# Redesigning an antibody Fv against Brettanomyces replication factor A protein 3

The target, replication factor A protein 3 from Brettanomyces: MEAIRVNAKYIEQFPNRTVKVIGKLENFDASSKTGVLQSNGVVNLKFPANSPSYTKGKWYEFVATVDGTDSSLKVIEGVDMGDKLNEKAVNKMVDLCHKFPELFYDKSVSA

The starting Fv, numbered sequentially along each chain: VH: EVQLVESGGGLVQPGGSLRLSCAASGFDLSIDFIHWVRQAPGKGLEWVAYIYAKRGSTSYADSVKGRFTISADTSKNTAYLQMNSLRAEDTAVYYCARNDKYSTTPGYFGYWGQGTLVTVSS VL: DIQMTQSPSSLSASVGDRVTITCRASQSIPFVLAWYQQKPGKAPKLLIYSADNLQSGVPSRFSGSGSGTDFTLTISSLQPEDFATYYCQQYKSTPLTFGQGTKVEIK

Predicted complex (target, then binder):
């Protein structure tokens, strides 16, 4: 199943769905297994007990399930995207994915 | 630029009512958390309420539940605080504030209005 | 409800001093804490968010630290314009709550 690309603006539309999000990791707390990703707004992250450590200040792409109650992301996996991405370009790309969903992903995963 | 402008403050007797307005510009009020935060003279900050119009959700501090109602008119890009059964302890400067960044949760306040004074006195 | 307790309630310091203000939460709030500066007659100004992230436009002499229940705002070299009252605020859950404030007076 293809994961829908989201940022803070779009997460609420996809409760309990698997999504992918690109953003800059603002905070990571290993003891509580929580974090914050900046992705056109605040994205709250929950990590599994066995997750690797993630580095504050780096860009990541996370694949996660949207928690249906609070729209936090239950992280499945993360990929380091380096230290430099164009935030405005990433945000524009995500907006286009939602404006033209038929060009970017299967209609069966669109809400 | 983001701006929040409060209005509607004034002098009112105990038991009276007053409606505050928070006119927003530079952003769409309907998709952000809008808060009221008050400060009694010489005292600290107290969060009063929020509205998140996108989901129709509101929340209130216990001190004002049942007496105050937060609402929004998205066509006017304006939030309101209807204050009923006012008490002397409601005397404060009332600030309108917004979450610093877009979020699906109430957060911290990057944007504040200038404040409007409400005085509840006989 | 989560109560926020600041210490001290007031302090006097000289220009150039290192100033430390603490904030304690009544329960864990991992890192969802903000710090504000307020000058008389003005609205509060956001300084720090998520415990240790400096807001854009805020001088680098301000820094935040801490996690869980214990948090600190530090001014590394106090300037005359830093005369103000400082507040912490938790945003883990409603009701959103502030500390009682710390008044910083410059001697």
């Amino acid at each position: 199943m293809e994961a829908i690309r989201v940022n803070a603006k779009y997460i609420e539309q996809f409760p309990n769905r698997t999504v992918k999000v690109i953003g800059k990791l603002e905070n990571f707390d290993a003891s509580s297994k929580t974090g914050v990703l900046q992705s056109n707004g605040v994205v709250n992250l929950k990590f599994p007990a066995n997750s690797p450590s993630y580095t504050k200040g780096k860009w990541y792409e996370f694949v996660a399930t949207v928690d249906g109650t609070d729209s936090s992301l239950k992280v499945i996996e993360g990929v380091d995207m380096g230290d430099k991405l164009n935030e405005k370009a990433v945000n524009k790309m995500v907006d286009l994915c939602h404006k033209f969903p038929e060009l970017f992903y299967d209609k069966s995963v669109s809400a | 630029e983001v701006q929040l402008v409060e209005s509607g403050g004034g002098l009112v007797q105990p038991g009276g009512s007053l409606r505050l307005s928070c006119a927003a510009s530079g952003f769409d009020l309907s998709i952000d958390f809008i808060h009221w935060v008050r400060q009694a003279p010489g005292k600290g900050l107290e969060w009063v309420a929020y509205i998140y119009a996108k989901r129709g959700s509101t929340s209130y501090a216990d001190s004002v539940k049942g007496r105050f109602t937060i609402s929004a008119d998205t066509s006017k890009n304006t939030a309101y605080l209807q204050m009923n059964s006012l008490r002397a302890e409601d005397t404060a400067v009332y600030y309108c504030a917004r979450n610093d960044k877009y979020s699906t949760t109430p957060g911290y306040f990057g944007y504040w209005g200038q404040g409007t004074l409400v005085t509840v006195s006989s | 409800d989560i109560q926020m307790t600041q210490s001290p309630s007031s302090l006097s310091a000289s220009v150039g001093d290192r100033v430390t203000i603490t904030c304690r939460a009544s329960q864990s709030i991992p890192f969802v804490l903000a710090w504000y500066q307020q000058k008389p007659g003005k609205a509060p100004k956001l300084l720090i968010y998520s415990a240790d992230n400096l807001q854009s436009g805020v001088p680098s002499r301000f820094s935040g630290s801490g996690s869980g229940t214990d948090f600190t705002l530090t001014i590394s070299s106090l300037q005359p314009e830093d005369f103000a009252t400082y507040y912490c605020q938790q945003y883990k859950s409603t009701p959103l709550t502030f500390g009682q404030g710390t008044k910083v007076e410059i001697k």

Every structure and every effect on binding described here comes from computational prediction, not from measurement.

## Light N53K

Light Asn53, in CDR-L2, rests against the target's Glu26. With lysine there, the design underperforms in silico and is not carried forward. No reliable pose emerges, so the contacts cannot say why a positive charge beside a glutamate fails to help.

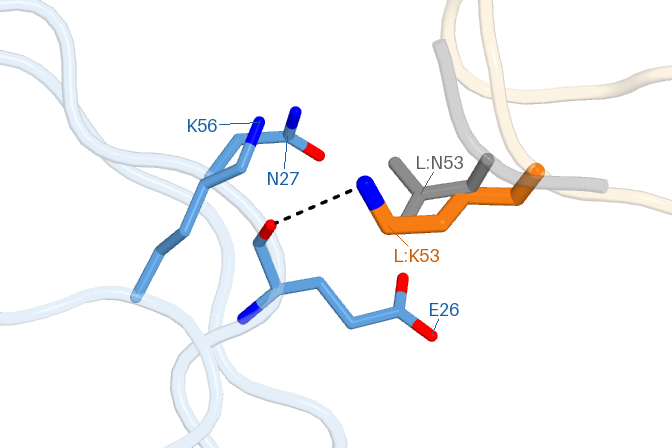
Light N53K near target Glu26, Asn27 and Lys56, with the old side chain gray, the new one orange and the target's residues blue. Each close-up shows one of several predicted models, with close polar atoms joined by dashes; the description keeps to bonds found in a majority of the models.

## Heavy Y102S + light D52Y

Heavy Tyr102, in CDR-H3, hydrogen-bonds backbone to backbone with target Val42, while light Asp52, in CDR-L2, forms a salt bridge with target Lys56. The pair of swaps is predicted to bind far worse. The complex has no dependable model, and losing either the aromatic ring or the acid could be responsible.

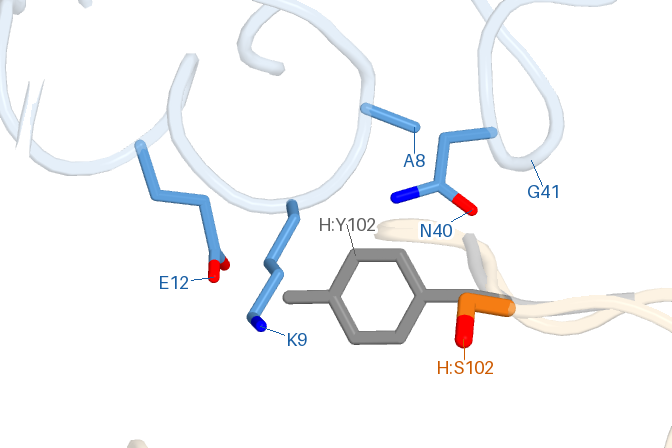
Heavy Y102S laid onto the earlier design's pose, with target Ala8, Lys9, Glu12, Asn40 and Gly41.

## Light N53L

Leucine now replaces light Asn53, the residue lying against target Glu26. This design underperforms by a wide margin in silico, again without a settled pose. Since both lysine and leucine fall short, the position may need asparagine's compact, neutral amide.

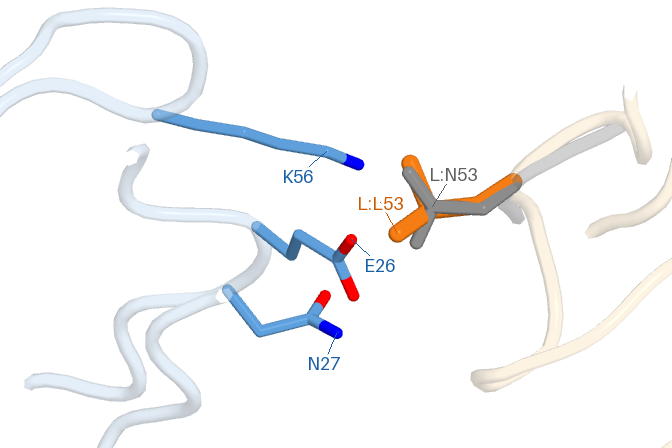
Light N53L beside target Glu26, Asn27 and Lys56.

## Heavy R55E + light F31L

Heavy Arg55, in CDR-H2, pairs with target Glu12. Light Phe31, in CDR-L1, lies across target Asn27, Asp29, Thr34, Gly35 and Val36. Predicted binding is much worse, and the Fv cannot be placed with confidence. Glutamate would put like charges together, and leucine would cover less of the strands than a flat ring, so either swap is a plausible cause.

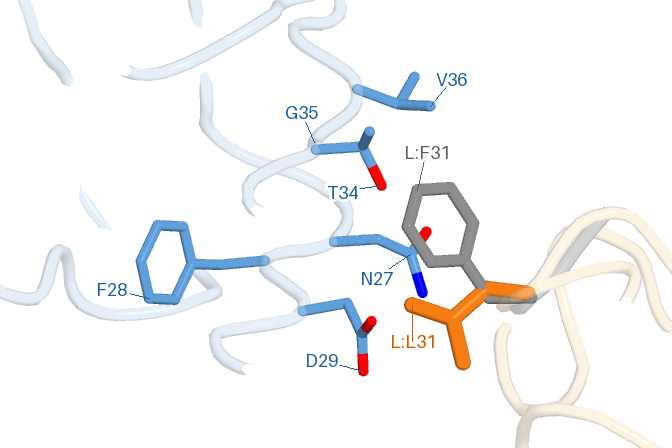
Light F31L laid onto the earlier design's pose, with target Asn27 through Asp29 and Thr34 through Val36.

## Light S50T + light D52N

Both swaps fall in CDR-L2, where light Ser50 hydrogen-bonds to target Glu26 and Asn27 and light Asp52 pairs with target Lys56. Conservative as they look, together they underperform badly in silico and leave no trustworthy pose. Threonine keeps the hydroxyl whereas asparagine gives up the charge, which makes the salt bridge the likelier, though unproven, explanation.

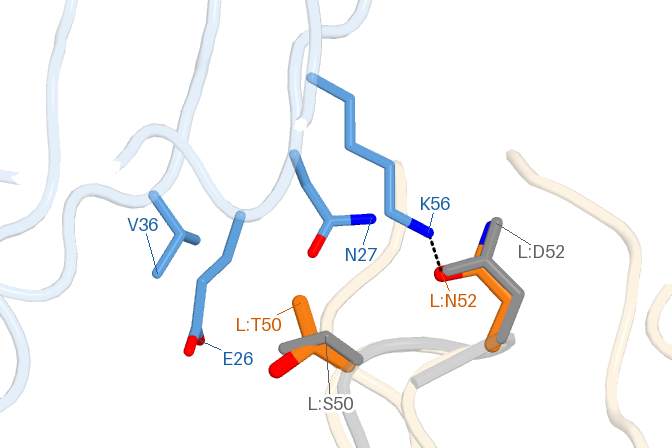
Light S50T + light D52N with target Glu26, Asn27, Val36 and Lys56.

## Light P30I + light Y49R

Light Pro30, in CDR-L1, touches target Asp29, and the framework residue light Tyr49 leans on target Glu26. The design outperforms the starting Fv in silico and becomes the current lead. Light Ile30 keeps the Asp29 contact, and light Arg49 forms a salt bridge with Glu26, while light Ser50 loses its hold on that glutamate. The gain could come from the new charge pair or from isoleucine's fit in the loop.

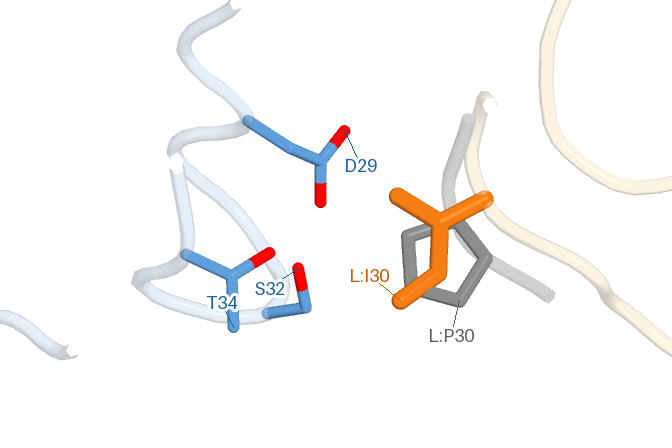
Light P30I next to target Asp29, Ser32 and Thr34.

## Light I30H + light R49N

These swaps replace light Ile30, against target Asp29, and light Arg49, paired with target Glu26. The result is predicted to bind far worse than the current lead, which keeps both residues. There is no convincing pose to inspect. Histidine may fit the loop poorly, or asparagine may be too short to reach Glu26.

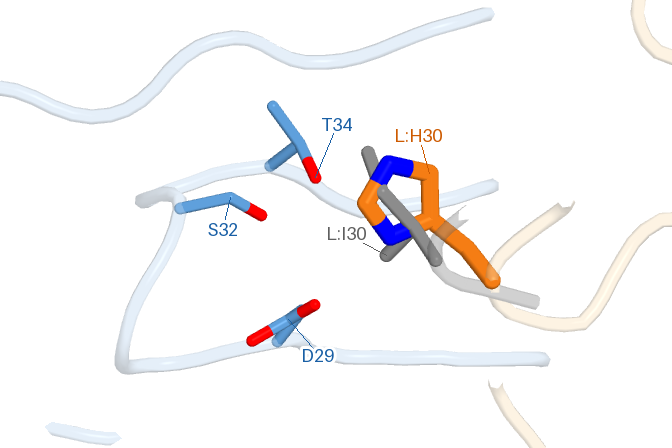
Light I30H next to target Asp29, Ser32 and Thr34.

## Light V32F

Light Val32, in CDR-L1, makes no consistent contact with the target. Phenylalanine here outperforms the current lead by a large margin in silico, and this design takes its place. The ring settles onto target Thr34 and Val36. Light Ile30 and Phe31 also pick up contact with Thr34, and heavy Thr105 gains a hydrogen bond to target Asn44. The larger side chain probably fills a gap that valine cannot span, burying nonpolar surface and steadying the neighboring contacts.

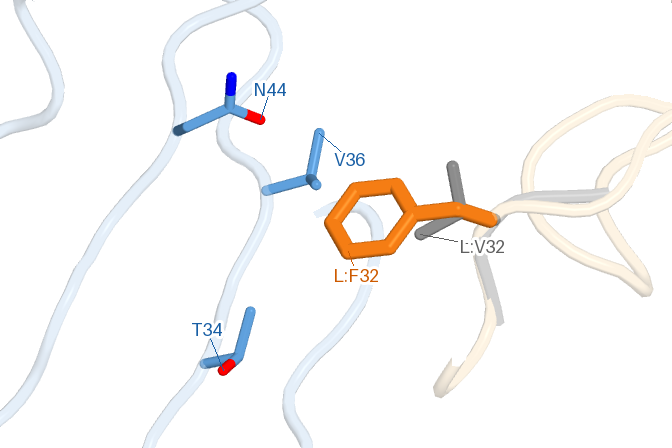
Light V32F with target Thr34, Val36 and Asn44.

## Heavy T104D + light F31M

Heavy Thr104, in CDR-H3, touches target Glu12 and Ser71 and hydrogen-bonds to the backbone of target Asp70. Light Phe31 covers the target strands at Asn27 through Asp29 and Thr34 through Val36. The design is predicted to bind much worse, and its placement is uncertain. Aspartate would sit among target acids, and flexible methionine may be a poor substitute for the ring, but their effects cannot be separated.

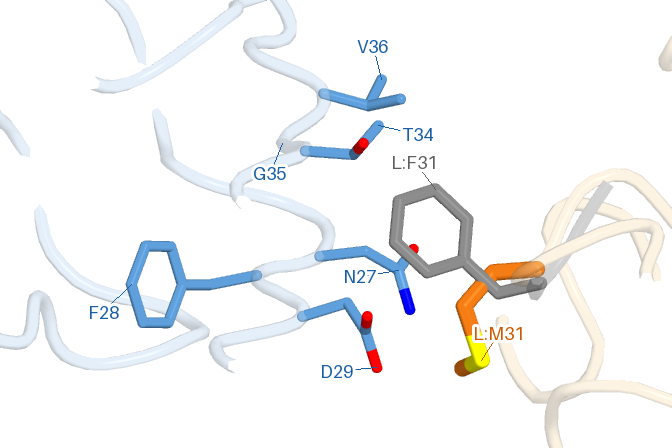
Light F31M laid onto the earlier design's pose, with target Asn27 through Asp29 and Thr34 through Val36.

## Heavy Y52F + light N53M

Heavy Tyr52, in CDR-H2, lies against target Glu12 and hydrogen-bonds to it. In the current lead, light Asn53 touches target Glu26 and hydrogen-bonds to target Asn27. In silico, the design underperforms sharply.

Both new side chains still touch their glutamates, but the hydrogen bonds are gone. Heavy Lys54 also loses its salt bridge to Glu12, and heavy Thr104 shifts from Glu12 and Asp70 toward target Ile11 and Val42. Both sites probably prefer a polar partner, though the loss cannot be assigned to one swap.

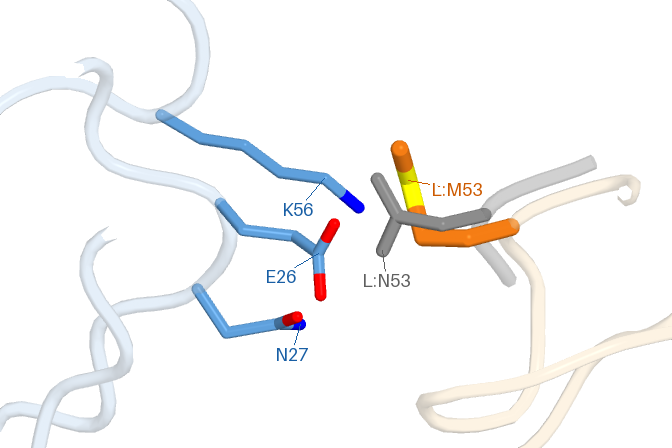
Light N53M beside target Glu26, Asn27 and Lys56.

## Light S50I

Light Ser50 hydrogen-bonds to target Glu26 and Asn27. With isoleucine, predicted binding is about the same, and the current lead keeps its serine. Light Ile50 nestles against target Glu26, Asn27 and Val36, with a backbone hydrogen bond to Asn27. Elsewhere, heavy Lys101 gains a hydrogen bond to target Asn40 and heavy Tyr102 loses its bond to target Val42. Added packing seems to offset the missing hydroxyl, and room for a branched side chain points further to D52N as the problem in the earlier CDR-L2 pair.

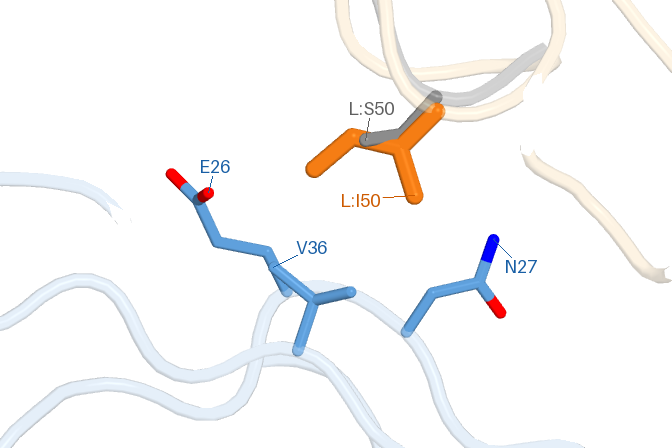
Light S50I with target Glu26, Asn27 and Val36.

## Light D52R

This swap reverses the charge of light Asp52, the partner of target Lys56. The design is predicted to bind far worse. Arginine only grazes target Asn27, and light Phe32 and heavy Tyr102 lose some of their packing. Light Asn53 picks up a hydrogen bond to Lys56, apparently without making up the loss. As a lone swap, this is the clearest sign that Lys56 favors an acid opposite it.

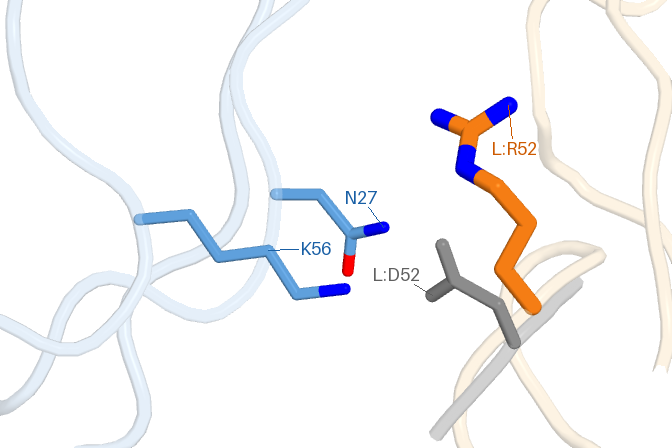
Light D52R facing target Asn27 and Lys56.

## Heavy S103D

Heavy Ser103, in CDR-H3, only brushes target Val42. Aspartate here underperforms severely in silico. The Fv adopts a different pose, with heavy Asp103 against target Ile4 and a backbone hydrogen bond to target Arg17. A charge may be hard to accommodate near Val42, so even a lightly engaged position can be restrictive.

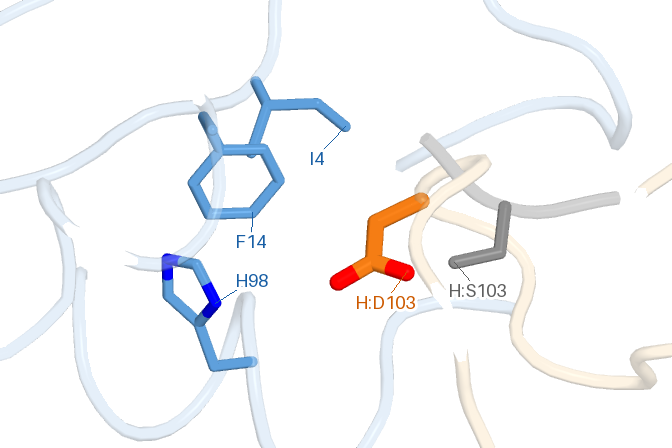
Heavy S103D with the old binder laid onto the new pose, showing target Ile4, Phe14 and His98.

## Heavy Y102W + light D52Y

In the current lead, heavy Tyr102 sits against target Ala8, Lys9 and Asn40 and bonds to the Val42 backbone, while light Asp52 pairs with target Lys56. Much worse binding is predicted for this design. Tryptophan keeps the packing but not the backbone bond, and light Tyr52 merely skims target Asn27 and Lys56. Light Arg49 and Ser50 also loosen from target Glu26. Losing the acid could explain the drop, so tryptophan's own effect remains open.

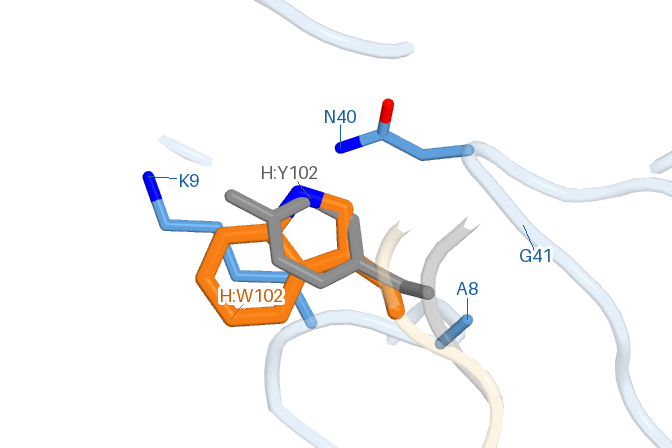
Heavy Y102W among target Ala8, Lys9, Asn40 and Gly41.

## Heavy S103D + heavy T104P

Heavy Ser103 has a glancing contact with target Val42, and heavy Thr104 engages target Glu12, Asp70 and Ser71. The design underperforms the current lead by a long way in silico. The pose changes again, with heavy Asp103 on target Pro101 and heavy Pro104 by target Ile4, Arg17 and Tyr105. S103D alone already displaces the Fv, so all we learn of proline is that it offers no rescue.

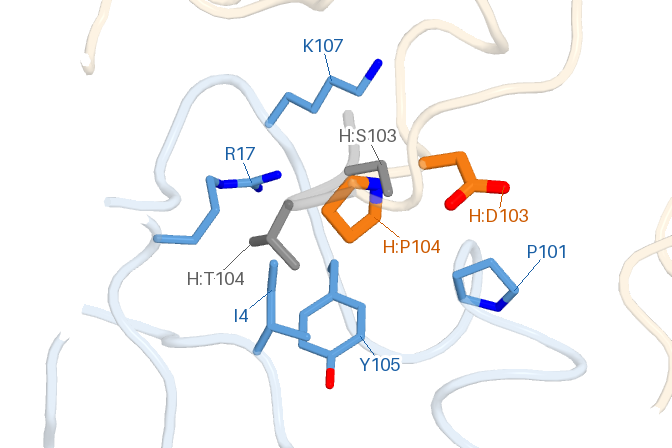
Heavy S103D + heavy T104P with the old binder laid onto the new pose, showing target Ile4, Arg17, Pro101, Tyr105 and Lys107.

## Heavy Y52R + light R49Y

Heavy Tyr52 hydrogen-bonds to target Glu12, and light Arg49, which here reverts to tyrosine, forms a salt bridge with target Glu26. The design is predicted to bind better and becomes the current lead.

Heavy Arg52 makes a salt bridge with Glu12, while light Tyr49 simply rests on Glu26. Light Asp52 gains a hydrogen bond to target Asn27, and heavy Thr104 and Thr105 lose theirs to target Asp70 and Asn44. The new charge pair is the likely benefit, although it is not tested alone. The salt bridge at light 49 appears dispensable.

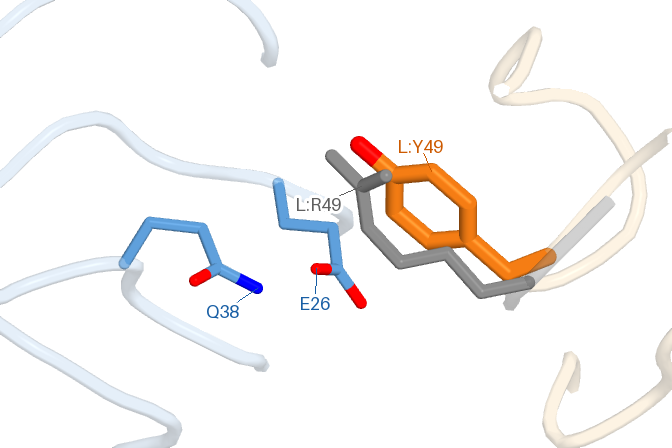
Light R49Y with target Glu26 and Gln38.

## What the target wants from a binder

The best design overall carries heavy Y52R + light P30I + light V32F. It has a confidently modelled interface and is predicted to bind far better than the starting Fv.

Its sequence: VH: EVQLVESGGGLVQPGGSLRLSCAASGFDLSIDFIHWVRQAPGKGLEWVAYIRAKRGSTSYADSVKGRFTISADTSKNTAYLQMNSLRAEDTAVYYCARNDKYSTTPGYFGYWGQGTLVTVSS VL: DIQMTQSPSSLSASVGDRVTITCRASQSIIFFLAWYQQKPGKAPKLLIYSADNLQSGVPSRFSGSGSGTDFTLTISSLQPEDFATYYCQQYKSTPLTFGQGTKVEIK

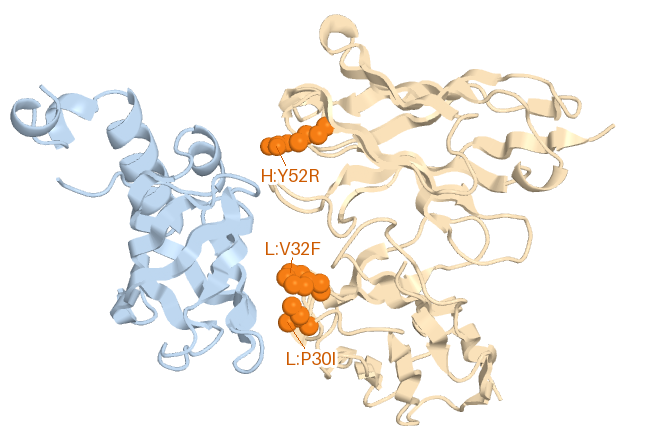
The final complex, with the target pale blue, the binder pale orange and the side chains that differ from the start as orange spheres.

On the target strands around Thr34 and Val36, the predictions favor broad nonpolar cover from light Ile30, Phe31 and Phe32. Phe32 is the only gain traced to a single swap.

They also favor complementary charges: arginines at heavy 52 and 55 for the helical target residue Glu12, and aspartate at light 52 for target Lys56. Near target Glu26 and Asn27, light 49 accepts tyrosine or arginine and light 50 accepts serine or isoleucine, but light 53 does best as asparagine.

In CDR-H3, the predictions support keeping heavy Tyr102 against target Ala8 and Lys9, with its backbone bond to Val42, followed by the small, neutral Ser103 and Thr104.

They argue against an acid at heavy 103, a base at light 52, and lysine or leucine at light 53. Acids near target Glu12 and loss of the light Phe31 ring also look unfavorable, though that evidence comes only from paired swaps.